# Minibinder variants against phage tail assembly chaperone G

The target is phage tail assembly chaperone G from Clostridia, possibly a single domain of it.

Target sequence: MKIVVKNKEYDSGKLGRKKYKEYSEVREDLSDEGKSYTDADLDRMVKVIVTLFDNQFTEDDINEDFEVSDIIYNFLRFDIEIGEKLTEKLDKTNNLFMIGKK

Starting binder sequence: SDELRRIVEEALRRSGASSLFDNLRVAFNAVRRILLEEYGYTEEEFERFFKENILEIIEIIKEVRAQ

Predicted structure:
């Protein structure tokens, strides 16, 4: 996964179990019914983004460079990319079966 | 914007997602698929479009789920 912070591109590298655990805890909290985006939720998203990128930049760097919409967008994008990596084999198999039915 | 609303509304009606975040994920996947596959957007063009419109998409989600 890649991100641009203060005009520099970073790569998240390996999604180890520790990074995944921290990401998944926030992911589960945000999936709670009736949850609205609070300032605390934004802080948690920023913290996870920094963790996913091995602290190559800081929370202050994100909070200074990103608008609120950029924080939400990037957290969402990373969630989707992580989910795709974890289910890639099954999704590929299902897609091949659907194509084959034609 | 009218077309964006239609795309998001259709995706949400097919989904049983209940949280704002899960509905936003549903919208992301639906808009991405249509813009890339039907409108010929590049990935970068889709990302810019979605980011520029994310607050409107959130409002659409709130409207659909309030019904």
């Amino acid at each position: 996964m890649k991100i641009v912070v203060k005009n520099k591109e970073y790569d998240s590298g390996k999604l180890g179990r520790k990074k995944y655990k921290e990401y998944s805890e926030v992911r589960e909290d945000l999936s709670d019914e009736g949850k609205s985006y609070t300032d605390a939720d934004l802080d948690r998203m920023v913290k996870v983004i920094v963790t996913l990128f091995d602290n190559q930049f800081t929370e202050d760097d994100i909070n200074e460079d990103f608008e609120v919409s950029d924080i939400i967008y990037n957290f969402l994008r990373f969630d989707i990319e992580i989910g795709e990596k974890l289910t890639e084999k099954l999704d590929k198999t299902n897609n091949l079966f659907m194509i084959g039915k034609k | 914007s009218d077309e964006l609303r239609r795309i998001v509304e259709e995706a949400l009606r097919r989904s049983g997602a209940s949280s704002l975040f899960d509905n936003l994920r549903v919208a992301f996947n639906a808009v991405r698929r249509i813009l890339l596959e039907e409108y010929g957007y590049t990935e970068e063009e889709f990302e810019r479009f979605f980011k520029e419109n994310i607050l409107e998409i959130i409002e659409i989600i709130k409207e659909v789920r309030a019904q």

All structures and binding effects described here are computed predictions, not measurements.

## The helical face around target Leu76

The first mutant carries F50E. Binder Phe50, in helix 3, packs against target Tyr73 and Leu76. The predicted effect on affinity is detrimental, and the starting design remains the incumbent. No reliable complex emerges, probably because a carboxylate is a poor substitute for a ring on this nonpolar patch.

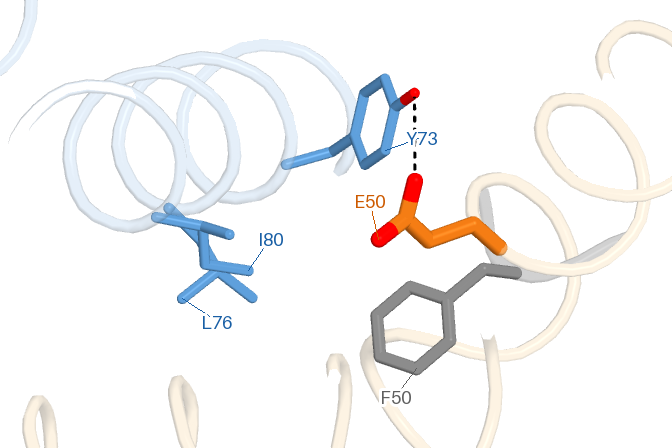
F50E near target Tyr73, Leu76 and Ile80, with the old side chain gray, the new one orange and target residues blue. The close-ups each come from a single predicted structure, whose polar contacts are dashed; the text goes by what most predictions agree on, which may be fewer bonds.

L24R replaces a leucine in binder helix 2 that also rests on target Leu76. Given this swap, the binder will likely bind much worse. The mutant has no dependable pose, suggesting that a long, charged side chain is hard to accommodate here.

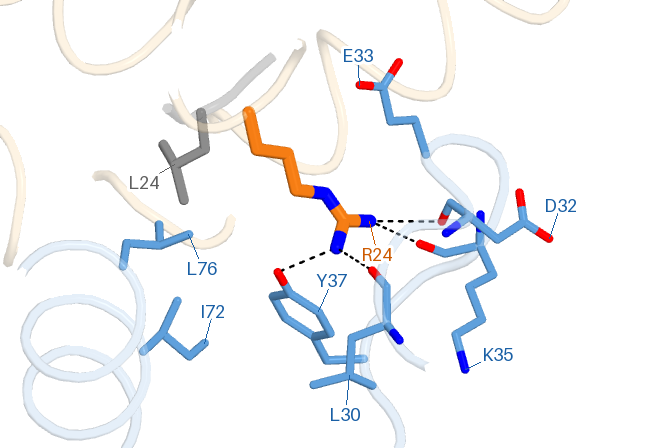
L24R with target Tyr37, Ile72 and Leu76 among its surroundings.

F21L alters another helix 2 residue, whose ring touches target Leu30, Phe75, Leu76 and Asp79. The computed annotation is strongly affinity-enhancing, and this mutant becomes the incumbent. Leu21 lies against target Arg27, Phe75 and Asp79, while binder Leu20 gains contact with target Ser36. The smaller hydrophobic side chain may let the helix seat more comfortably.

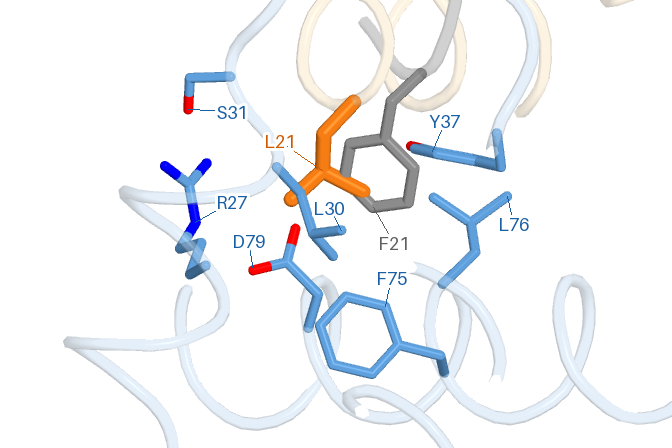
F21L among target Arg27, Leu30, Phe75, Leu76 and Asp79.

## Binder helix 3 and its partners

I54S and K62W are made together. Binder Ile54 packs on target Ser69, Ile72 and Tyr73, and binder Lys62 touches and hydrogen-bonds to target Ser36. The model expects binding to fall sharply and cannot place the mutant with confidence. Serine may leave a hydrophobic gap, or tryptophan may crowd the target loop; the pair does not separate these possibilities.

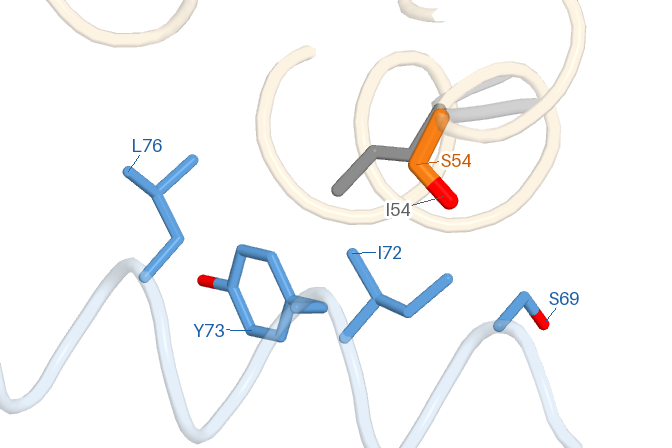
I54S beside target Ser69, Ile72, Tyr73 and Leu76.

The next mutant combines K51H and K62L. Binder Lys51 forms a salt bridge with target Asp70 and leans on Tyr73, while Lys62 meets target Ser36 as before. Introduced together, the swaps improve predicted binding, and both enter the incumbent. His51 hydrogen-bonds to Asp70 and stays against Tyr73, and Leu62 packs on target Lys35 and Ser36. Elsewhere, binder Ser18 and Arg25 gain packing on target Glu33 and Asp79 respectively, while binder Leu24 leaves target Tyr37 and binder Phe28 leaves target Leu76. Removing a positive charge near Lys35 could help, but neither swap can be credited alone.

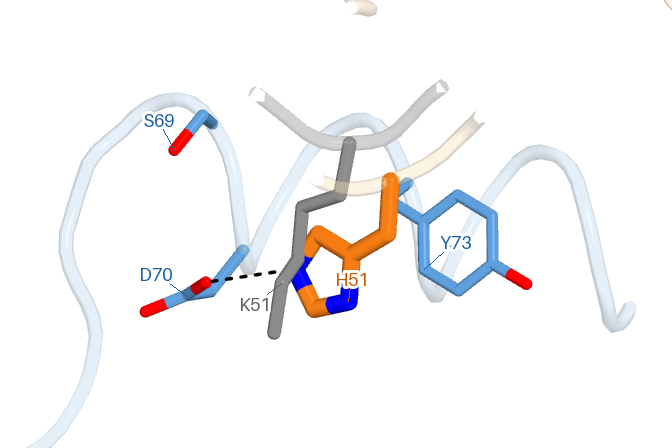
K51H next to target Ser69, Asp70 and Tyr73.

## The target's Ser69–Ile80 stretch

R25L is paired with F50W. Binder Arg25 sits near the like charge of target Arg27, but packs on target Asp79 and Ile80 and holds Asp79 through a salt bridge and a hydrogen bond to its backbone. Binder Phe50 covers target Tyr73 and Leu76. The bottom line is much poorer predicted binding, with no trustworthy pose. Leucine cannot make arginine's polar bonds, and tryptophan may be too large; either could be responsible.

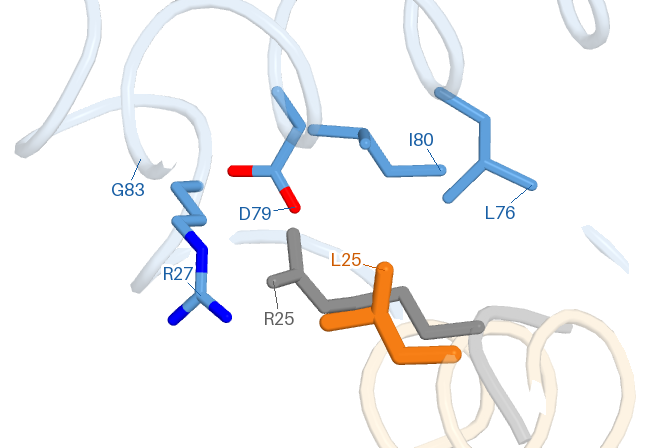
R25L near target Arg27, Leu76, Asp79 and Ile80.

Another mutant carries L21E and I54L. Binder Leu21 touches target Arg27, Phe75 and Asp79, and its backbone hydrogen-bonds to target Tyr37. Binder Ile54 rests on target Ser69, Ile72 and Tyr73. The expected effect on affinity is severely detrimental, and the binding mode becomes uncertain. A partly buried glutamate beside Asp79 is a plausible cause, although leucine's different branching at position 54 may also matter.

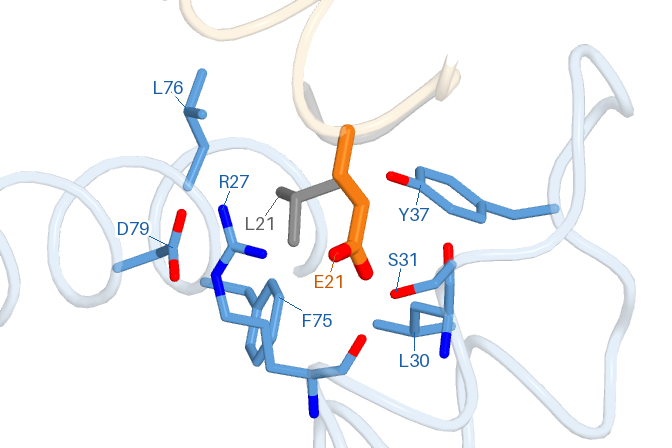
L21E, laid onto the earlier design's pose, near target Arg27, Phe75 and Asp79.

I54F changes the same binder isoleucine on its own. With this swap, the binder is predicted to bind far worse. Phe54 keeps the contacts with target Ser69, Ile72 and Tyr73 and reaches Leu76, and binder Arg32 gains a salt bridge to target Glu84. However, binder Ile58 loses target Ile72, and binder Leu20 and Leu62 both lose target Ser36. The ring may act as a wedge, making local contacts at the expense of the wider fit.

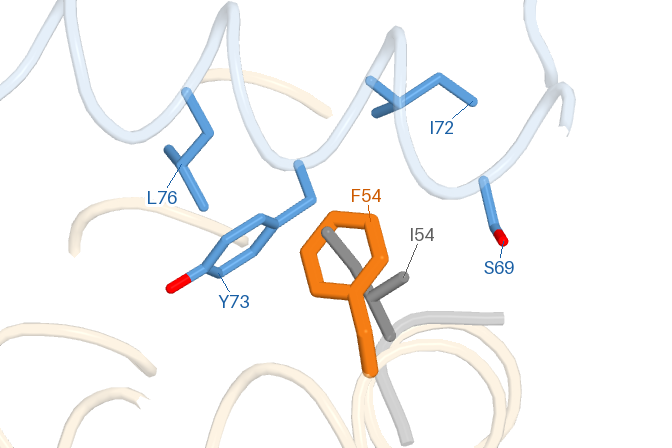
I54F against target Ser69, Ile72, Tyr73 and Leu76.

## The target's Asp32–Tyr37 loop and the nearby helices

S18H and L20Y come together. Binder Ser18, in a loop, touches target Glu33 and shares a backbone-to-backbone hydrogen bond with Gly34. Binder Leu20 packs on target Ser36 and Tyr37. The predicted annotation is strongly affinity-reducing. His18 only grazes Glu33 and Gly34, while Tyr20 keeps the leucine's partners. Binder Phe28 regains target Leu76, but binder Leu21 loses its bond to Tyr37, and binder Arg25 loses its packing and hydrogen bond with target Asp79. The added bulk at one or both positions may displace helix 2.

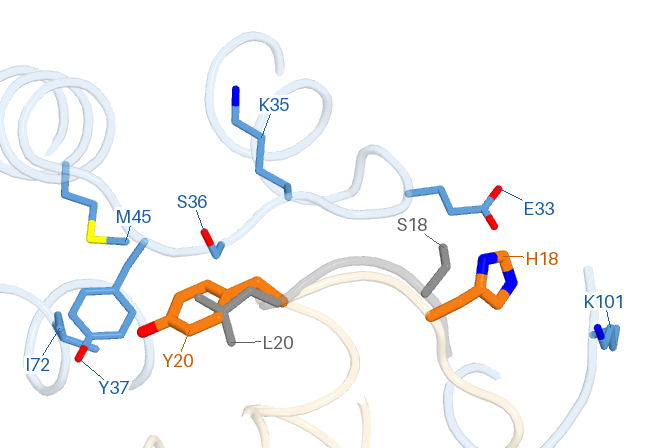
S18H and L20Y near target Glu33, Lys35, Ser36 and Tyr37.

L24Q puts an amide in place of the binder leucine that contacts target Leu76. The model expects binding to hold, and the incumbent is unchanged. Gln24 still touches Leu76 and both packs on and hydrogen-bonds to target Tyr37, but the bond from binder Leu21's backbone to Tyr37 disappears. One polar interaction may simply offset the other.

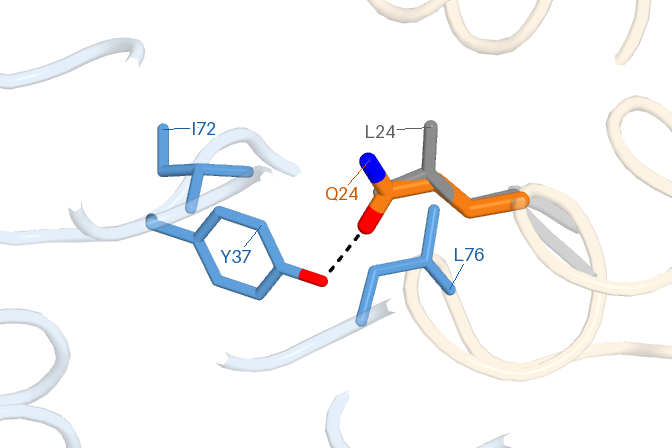
L24Q beside target Tyr37, Ile72 and Leu76.

L24Q is then combined with N29F. Binder Leu24 rests on target Leu76, whereas binder Asn29, also in helix 2, has no consistent target contact. When introduced, the pair improves modelled binding, and both swaps are carried forward. Gln24 again engages Tyr37 and Leu76, and Phe29 packs on target Ile80. Because L24Q alone is about neutral, the gain probably comes from the new ring extending the hydrophobic interface, though N29F is not tested without Gln24.

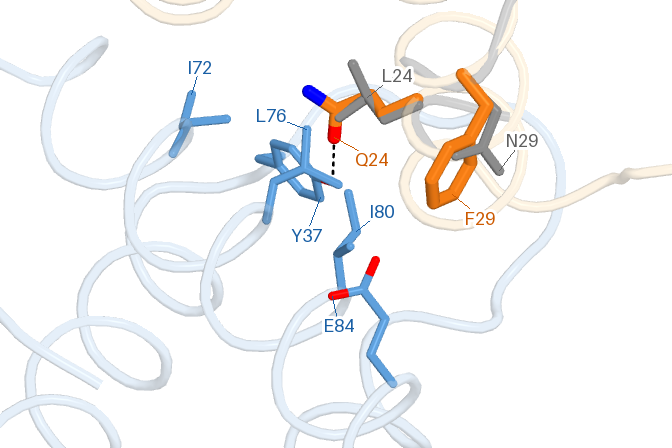
L24Q and N29F with target Tyr37, Ile72, Leu76, Ile80 and Glu84.

L20N accompanies L55I. Binder Leu20 lies on target Ser36 and Tyr37, and binder Leu55 touches target Ser69. The bottom line from the model is far poorer binding. Ile55 still meets Ser69, but Asn20 instead touches target Glu33 and hydrogen-bonds to the backbone of Asp32, Gly34 and Lys35. Those bonds may not repay the lost packing on Tyr37, although a cost from L55I cannot be excluded.

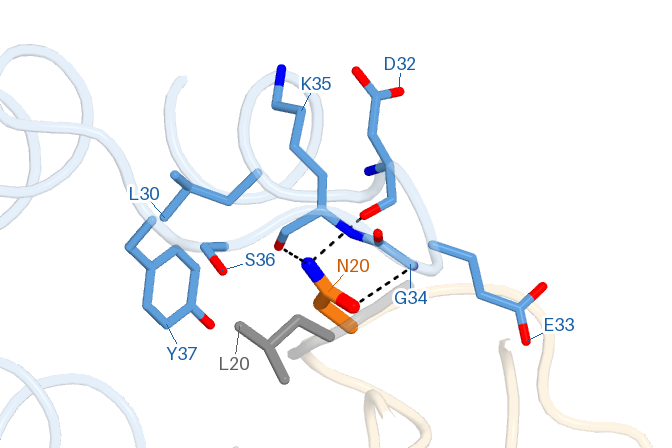
L20N beside the target loop from Asp32 to Tyr37.

S19L and L62M alter binder Ser19, a loop residue against target Ser31, and binder Leu62, which packs on target Lys35 and Ser36. The computed effect on affinity is strongly detrimental, with no well-defined complex. Leucine may crowd Ser31, or flexible methionine may support the target loop less well.

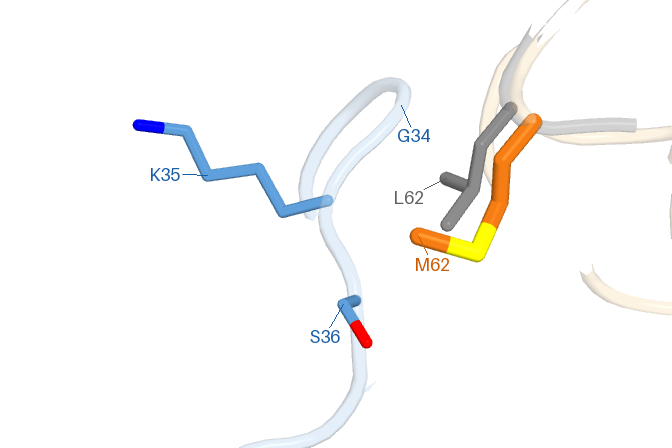
L62M, laid onto the earlier design's pose, near target Gly34, Lys35 and Ser36.

## Around target Arg27, Phe75 and Leu76

S19A and D22A trim binder Ser19, which touches target Ser31, and binder Asp22, which forms a salt bridge with target Arg27. Given both swaps, the binder will likely bind much worse, and the model finds no convincing arrangement. Without Asp22, the positive charges of target Arg27 and binder Arg25 may be less well offset. Ser19 could matter too, since both mutants that replace it fare badly.

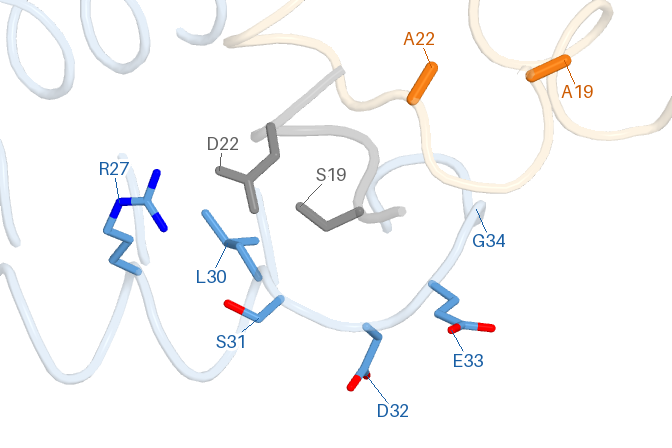
S19A and D22A, laid onto the earlier design's pose, near target Arg27 and Ser31.

L21I is made with F28G. Binder Leu21 packs on target Arg27 and Phe75, and binder Phe28 on target Ile80. The modelled annotation is strongly affinity-reducing, and the pose is unresolved. Glycine removes the ring and tends to weaken helices, while β-branched isoleucine may fit differently from leucine; their contributions cannot be separated.

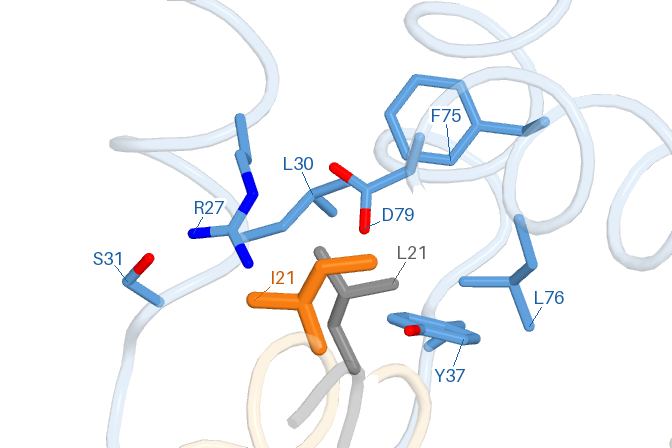
L21I among target Arg27, Leu30, Phe75 and Leu76.

Q24F replaces the binder glutamine that hydrogen-bonds to target Tyr37 and packs on it and Leu76. The model expects binding to fall steeply. Phe24 contacts target Leu76 and Ile80 but not Tyr37. Binder Leu21 gains Leu76, whereas binder Phe50 loses it, and binder Leu20 and Leu62 lose target Ser36. As leucine and glutamine both serve here while arginine and phenylalanine do not, size seems to matter more than polarity.

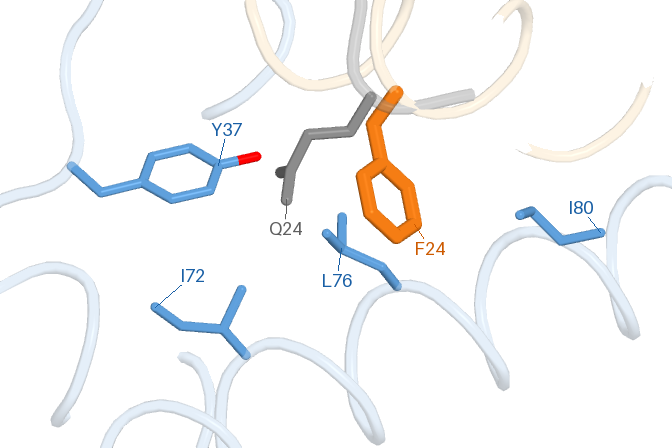
Q24F with target Tyr37, Ile72, Leu76 and Ile80.

## What the predictions favor

The best design carries F21L, L24Q, N29F, K51H and K62L. It has a confidently modelled interface and is predicted to bind far better than the starting binder.

Final binder sequence: SDELRRIVEEALRRSGASSLLDNQRVAFFAVRRILLEEYGYTEEEFERFFHENILEIIEIILEVRAQ

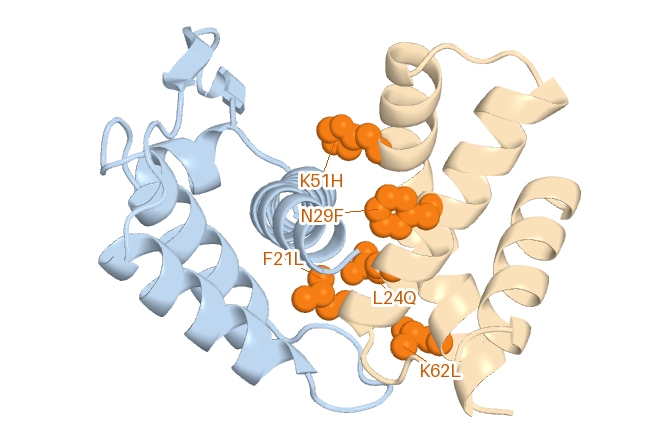
The final complex, with the target pale blue, the binder pale orange and side chains that differ from the start as orange spheres.

The predictions favor a closely fitted hydrophobic core. Binder position 21 prefers leucine to phenylalanine against target Phe75, position 24 takes a medium-sized, uncharged side chain beside target Tyr37 and Leu76, and position 54 does best with isoleucine against target Ile72 and Tyr73. Binder phenylalanines suit position 50, over target Tyr73 and Leu76, and positions 28 and 29, over target Ile80.

Around this core, the favored design pairs binder Asp22, Arg25 and His51 with target Arg27, Asp79 and Asp70 respectively. It meets the target's Ser31–Tyr37 segment with small serines at 18 and 19 and leucines at 20 and 62. These peripheral preferences are less certain because they rest on paired swaps.

The clearest things to avoid are glutamate at binder position 50, arginine at 24, and phenylalanine at 24 or 54. A new local contact is not expected to help when it costs the binder its hold elsewhere, particularly on the target loop.